# Mutating a nanobody against a bacterial thiol-disulfide isomerase-like protein

The target is a bacterial thiol-disulfide isomerase-like protein. Its binding site is mostly helical, formed by two stretches far apart in sequence and the loops beside them. The binder is a 117-residue nanobody.

Target sequence: MKKIIICLCLLILYRQSFAQTDTLPHVLIKRSNGTKLYASELTNQGKPILISFWATWCKFCIAELSAISSQYKSWQDSTGVKLVAISTDAGVTEEYIKKFAERRNWPFEIYWDYKKSLKNSMGVQEIPHILLVHASGRIIWQKIGFNPGDETIIFAKLSELLLTQKIIK

Starting nanobody: QLQLVESGGGLVQAGGSLRLSCTASGSSNLSGWFRQGPGKEREFVASIEVGSGSTYYVDSVKGRFTISRDNAKNTLYLQMNSLKSEDTAVYYCAATVYRNGILTNHWGKGTRVTVSS

Predicted structure:
Amino acid sequence: MKKIIICLCLLILYRQSFAQTDTLPHVLIKRSNGTKLYASELTNQGKPILISFWATWCKFCIAELSAISSQYKSWQDSTGVKLVAISTDAGVTEEYIKKFAERRNWPFEIYWDYKKSLKNSMGVQEIPHILLVHASGRIIWQKIGFNPGDETIIFAKLSELLLTQKIIK
Amino acid sequence: QLQLVESGGGLVQAGGSLRLSCTASGSSNLSGWFRQGPGKEREFVASIEVGSGSTYYVDSVKGRFTISRDNAKNTLYLQMNSLKSEDTAVYYCAATVYRNGILTNHWGKGTRVTVSS
Repeated sequence: MKKIIICLCLLILYRQSFAQTDTLPHVLIKRSNGTKLYASELTNQGKPILISFWATWCKFCIAELSAISSQYKSWQDSTGVKLVAISTDAGVTEEYIKKFAERRNWPFEIYWDYKKSLKNSMGVQEIPHILLVHASGRIIWQKIGFNPGDETIIFAKLSELLLTQKIIK
Repeated sequence: QLQLVESGGGLVQAGGSLRLSCTASGSSNLSGWFRQGPGKEREFVASIEVGSGSTYYVDSVKGRFTISRDNAKNTLYLQMNSLKSEDTAVYYCAATVYRNGILTNHWGKGTRVTVSS
């Protein structure tokens, strides 16, 4: 009885952690310079995007982004991929987030979900949460959490997408 | 247009080994192997970044398959060891060329691998 109840609770929590949308929603986020854009406007000139939800207090998020950072030039040279790091921090400024990333020499585009509208619209509850977005804007894969070496799983999925990619209508 | 030609498929007994080759008419940025088993969808097997040499594998083949590349010959390899009946499939070579901000995908015709029990 107790084992069954524990298993069911874990399954429910795990399922609720995944993003609930097929595409990036039309909600406002902030650039590091304070200007706004709709999340649905995030594009990469016909190439895929990695979307990372993170926060400055999240040690596993920092570990994930730092691991990707060390491989990022190679990933871009091979694939043209862009990583977009979207902070979910509360009670901060866009400049604080920008400087946090600069101190770590992260090469990523940095955005701020300053109203939590993006994470809430997508049903993102836990971080780190990384999503692979096809050139069409469709979310084709996602991963919650990070262990050392998991960046290879992320790139394996990117490789799979690119080697199978066709023109999306 | 990049041309890809696979070879090295055939019949092999379970537990055996086979080496697939894919010769390309030119260079690429990312290359890899896919397979399609009977009645199944095509699935990713392995990929390699041409510049860095970094390799990536689906979990079901890790430790058994090794992807490699001879850049001078524009030839991609898949060393398949400890083969199982579920590895029976048509294996496809694929490559992505990324030039001037444009991505193009290229596929070979496939080579059949049959693993007998």

One stretch of the target site includes S74, W75, S78 and T79, while the other includes F155, S159, L162 and L163. Residues are numbered sequentially along each chain, without an antibody numbering scheme.

All structures and binding changes here are computed, with nothing measured at the bench. Each trial mutates the template, meaning the best nanobody so far.

## Trial 1: S47Q

Is S47Q predicted to raise affinity?

Result: No, predicted affinity falls. Binder S47 hydrogen-bonds to target S159. The longer glutamine may not fit the same space, though the variant's pose is too uncertain to confirm this. The template keeps serine.

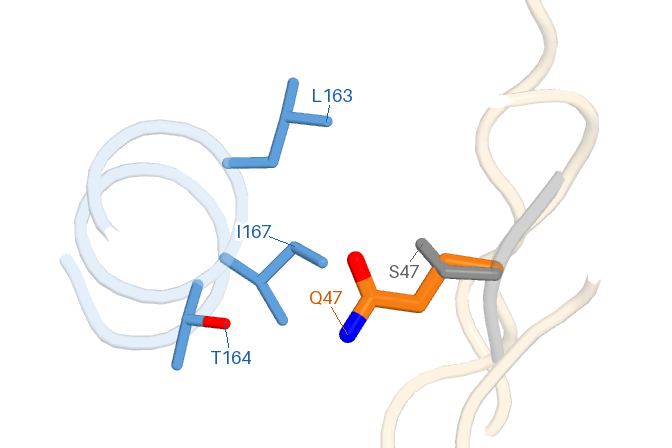
S47Q near target L163, T164 and I167, with the old binder laid onto the new pose, the old side chain gray, the new one orange and target residues blue. Each close-up shows one of several predicted models, with close polar atoms joined by dashes; the text counts only contacts that most of the models share.

## Trial 2: Y56L

Does the Y56L variant hold the target more tightly?

Result: Seemingly not; its modelled grip loosens. Binder Y56 lies against target T152, F155 and A156, and the leucine variant has no reliable placement. A broad ring probably covers this helical patch better than a smaller, branched side chain. Y56 stays.

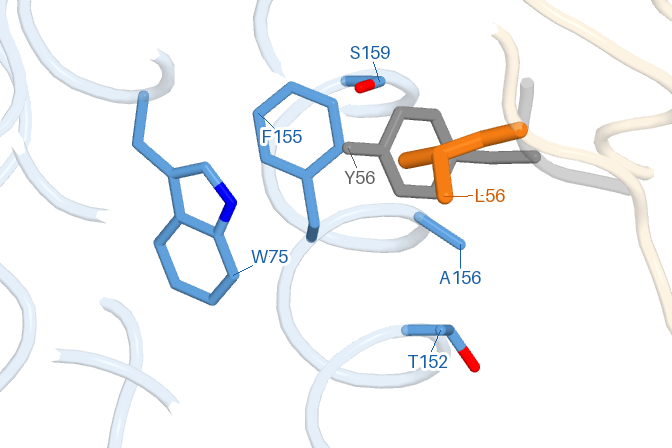
Y56L with target W75, T152, F155, A156 and S159.

## Trial 3: L103N

Does the L103N variant bind more tightly than the template?

Result: Yes, it is predicted to bind more tightly. Binder L103 rests against target K47 and T79, whereas asparagine hydrogen-bonds to the T79 backbone and touches L162. An amide may suit this spot because a backbone partner is within reach.

Binder T96 and N105 lose their hydrogen bonds to the target's L162 backbone, although T96 now packs against L162 and L163. L103N joins the template.

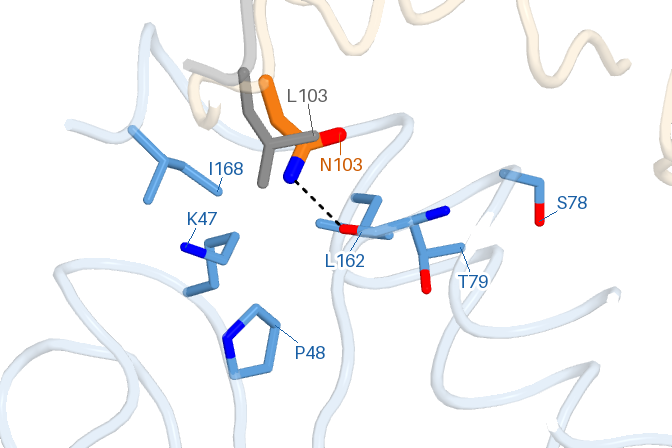
L103N with target K47, S78, T79 and L162.

## Trial 4: S47Q alongside N103

Does S47Q hurt binding in the updated template?

Result: Yes, predicted binding suffers badly. The mutation again replaces the serine that bonds to target S159, and again no dependable pose emerges. Having N103 in the binder does not rescue it, so S47 remains.

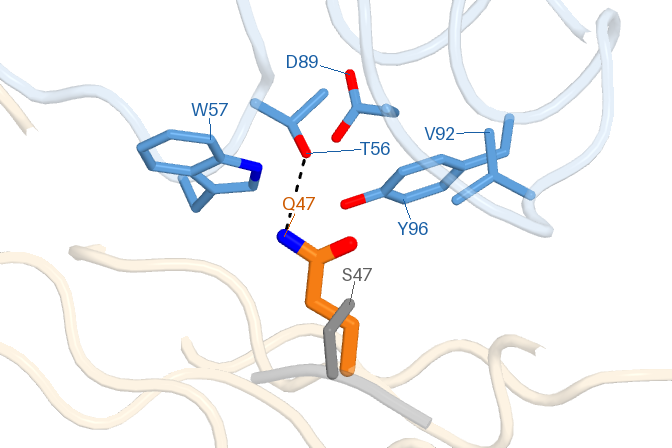
S47Q near target T56, W57, D89 and Y96, with the old binder overlaid on the new pose.

## Trial 5: L30N, S31R and S47Y

Do L30N, S31R and S47Y together raise affinity?

Result: No, computed affinity drops sharply. In the template, L30 contacts target S159 and L163, binder S31 grazes L163, and binder S47 bonds to S159.

The variant makes a hydrophobic contact residue polar and enlarges two small ones. Any of these could be harmful, but they arrive together and their new contacts are uncertain. None is kept.

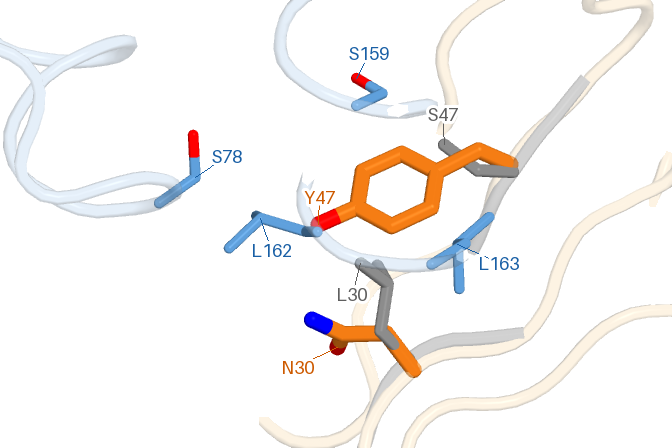
L30N and S47Y near target S78, S159, L162 and L163, with the old binder overlaid on the new pose.

## Trial 6: G32L, S47G and Y56W

Does combining G32L, S47G and Y56W tighten the nanobody's hold?

Result: Seemingly not; the predicted hold is far weaker. Binder G32 only brushes target L163, while binder S47 and Y56 supply the S159 hydrogen bond and the packing around target F155.

Glycine cannot make serine's side-chain bond, and the two larger residues may crowd the interface. With no trustworthy pose and no mutation isolated, the cause stays open. The template is unchanged.

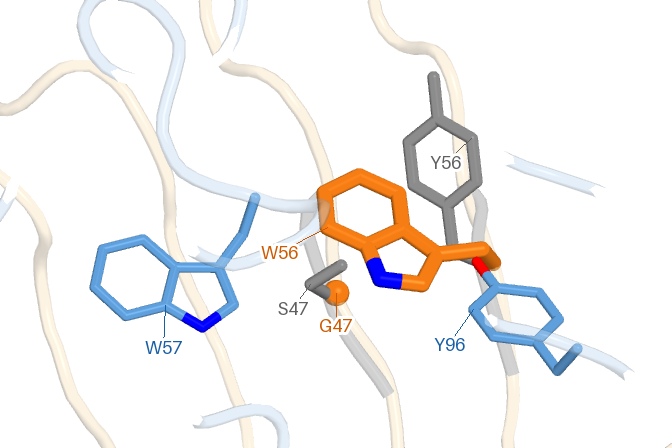
Y56W and S47G near target W57 and Y96, with the old binder overlaid on the new pose.

## Trial 7: N105L

Does N105L bind the target more tightly than the template does?

Result: No, it is expected to bind much less tightly. Binder N105 hydrogen-bonds to the backbone of target L163 and touches Q165 and K166. The variant cannot be placed with confidence, but leucine is similar in size and lacks the amide, which suggests that polarity matters here. N105 stays.

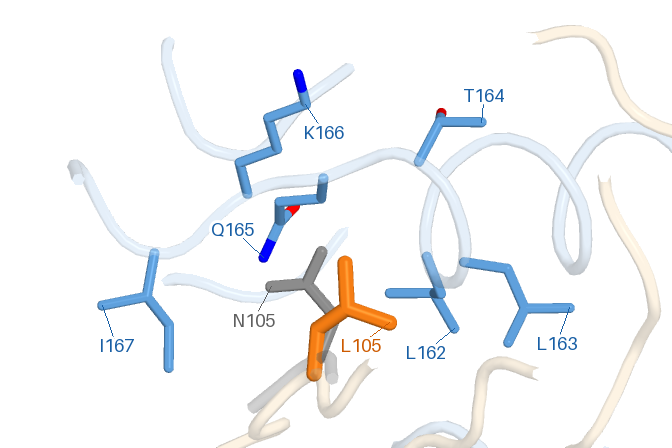
N105L with target L163, T164, Q165 and K166.

## Trial 8: A95W

Would A95W harm binding?

Result: Yes, modelled binding suffers greatly. Binder A95 makes only marginal contact with target L163, and where the tryptophan would sit is unclear. Its bulk may disturb the interface or the nanobody's own packing, since little contact need not mean spare room. Alanine is retained.

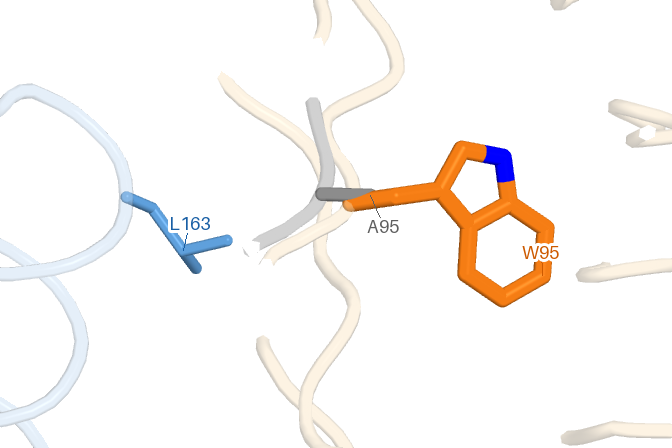
A95W with target L163.

## Trial 9: N103G

Is N103G an affinity-raising mutation?

Result: No, it lowers predicted affinity. Glycine gives up asparagine's bond to the target's T79 backbone and its contact with L162, leaving a faint touch on I167.

Binder N29 and Y98 gain bonds to the target backbone, but binder T96 loses its packing against L162 and L163. The gains apparently fall short, and glycine may also loosen the loop. N103 stays.

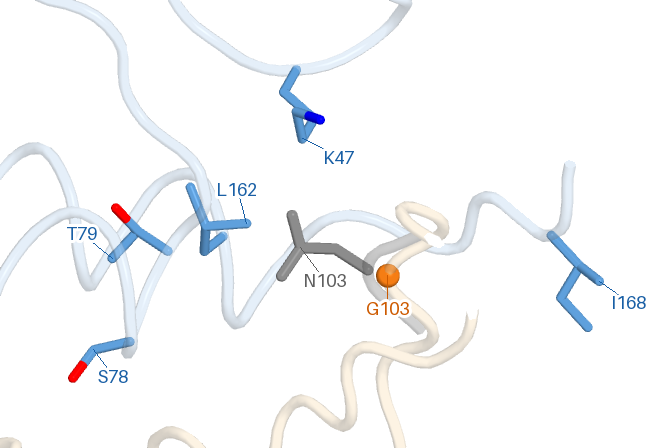
N103G with target K47, S78, T79 and L162.

## Trial 10: E49I

Does the E49I variant grip the target more firmly?

Result: Seemingly yes; its computed grip is far firmer. Binder E49 hydrogen-bonds to target S74 and S78 and packs against S78 and F155. Isoleucine keeps the packing without those bonds.

Nearby, binder Y56 gains a hydrogen bond to target W75, and binder L30 and F44 reach target L162 and S159, respectively. A nonpolar side chain plausibly suits F155 and avoids the cost of stripping water from a polar group. E49I enters the template.

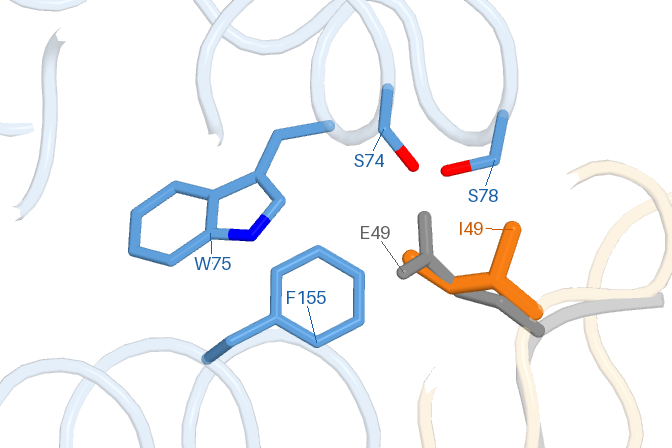
E49I with target S74, W75, S78 and F155.

## Trial 11: I49Q

Is the I49Q variant a tighter binder than the template?

Result: No, it is predicted to be far weaker. Glutamine restores hydrogen bonds to target S74 and S78 and still touches F155. However, it lacks isoleucine's packing against S78, and binder L30 and F44 lose contacts too.

Because glutamine is neutral, charge alone seems unlikely to explain glutamate's earlier disadvantage. I49 stays.

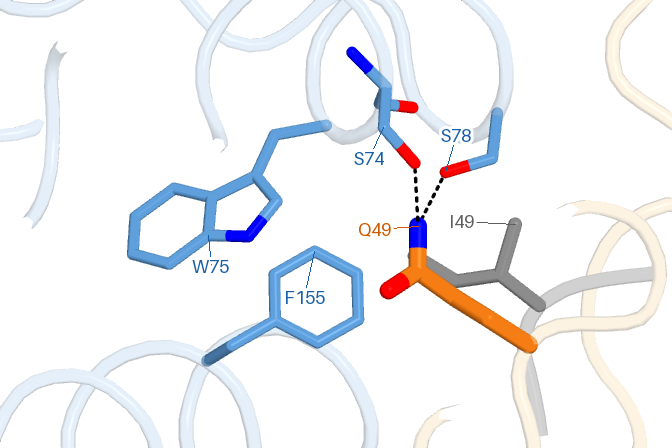
I49Q with target S74, W75, S78 and F155.

## Trial 12: I49T

Does I49T come at a cost to binding?

Result: Yes, the predicted cost is large. Threonine branches like isoleucine but is shorter and carries a hydroxyl. No convincing pose emerges, though the outcome suggests that covering target S78 and F155 takes more nonpolar surface. The template keeps isoleucine.

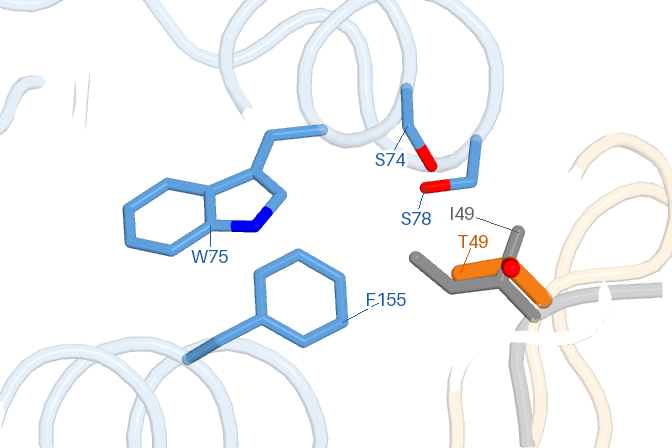
I49T with target S74, W75, S78 and F155.

## Trial 13: L30W

Does L30W bring a gain in affinity?

Result: No, modelled affinity falls steeply. Binder L30 nestles among target F155, S159, L162 and L163. Tryptophan is also hydrophobic but probably too large for this niche, although its contacts cannot be assigned reliably. L30 remains.

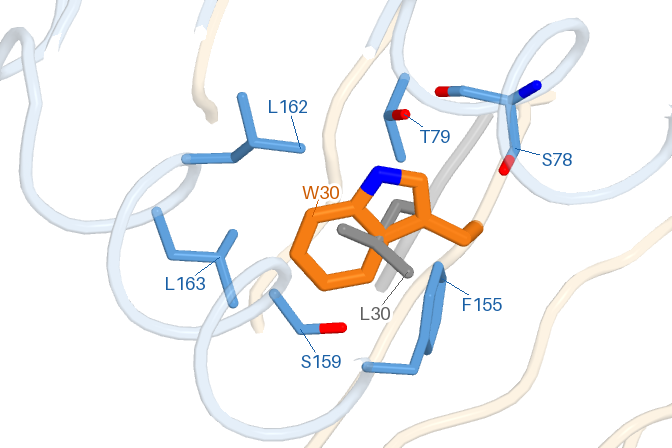
L30W with target F155, S159, L162 and L163.

## Trial 14: T96F

Does the T96F variant hold on more tightly?

Result: Seemingly yes; its predicted hold tightens. Binder T96 touches target L162 and L163, while phenylalanine spans T79 and L162, perhaps usefully filling the space between the site's two stretches.

Binder N105 regains its bond to the L162 backbone. Binder L30 and N103 lose contact with L162, and N103 also loses its T79 bond, so that bond appears dispensable here. T96F is carried forward.

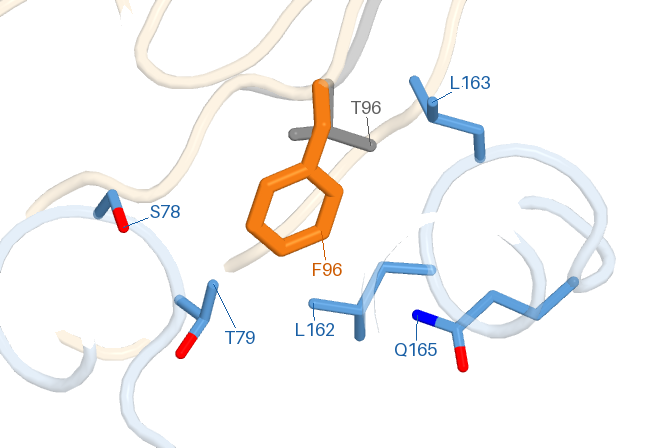
T96F with target S78, T79, L162 and L163.

## Trial 15: G51S, F96L and Y98L

Do G51S, F96L and Y98L together give tighter binding than the template's?

Result: Yes, computed binding is tighter. Binder position 51 has no steady target contact before or after. Binder L96 keeps phenylalanine's contacts with target T79 and L162, while binder L98 retains T79 but gives up tyrosine's contacts with K47 and G80.

Binder N29 and N103 gain bonds to the backbones of target D77 and T79, respectively, and binder I49 reaches S74. Binder N105 loses its L162 bond. No single mutation can take the credit, and all three are kept.

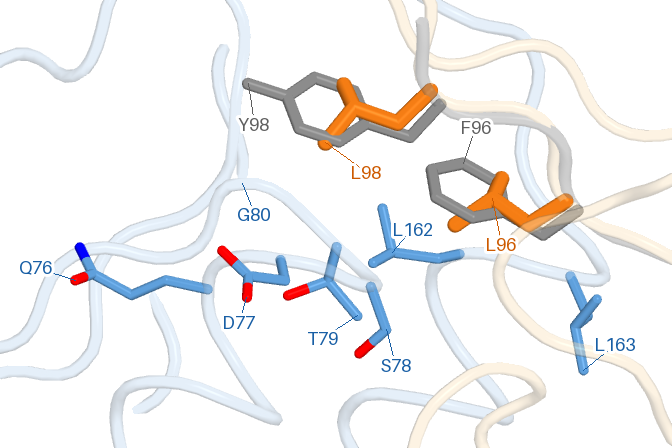
Y98L and F96L with target D77, T79, G80 and L162.

## The final design

The trial 15 variant is the best overall, with a confidently modelled interface and far better predicted binding than the starting nanobody. It carries E49I, G51S, T96L, Y98L and L103N.

Final nanobody: QLQLVESGGGLVQAGGSLRLSCTASGSSNLSGWFRQGPGKEREFVASIIVSSGSTYYVDSVKGRFTISRDNAKNTLYLQMNSLKSEDTAVYYCAALVLRNGINTNHWGKGTRVTVSS

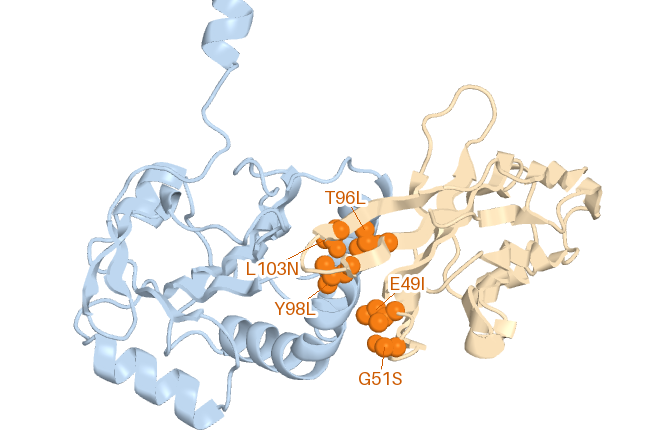
The whole final complex, with the target pale blue, the binder pale orange and side chains that differ from the start as orange spheres.

## What this target wants from a binder

The predictions favor well-fitted hydrophobic side chains across the helices. The clearest case is isoleucine at binder position 49, against target S78 and F155. They also favor leucine at binder position 30, tyrosine at 56, and phenylalanine or leucine at 96 to span target T79 and L162. Binder F34, F44, A94 and W107 add packing along the helix bearing target L163, though no trial varies them.

Around that packing, the favored polar residues are compact: serine at binder position 47 for target S159, and asparagines at 103 and 105 for the target backbone.

The predictions disfavor polar side chains at binder position 49, even ones that form hydrogen bonds. They also argue against tryptophan at 30 or 95, glutamine at 47, leucine at 56 or 105, and leucine or glycine at 103.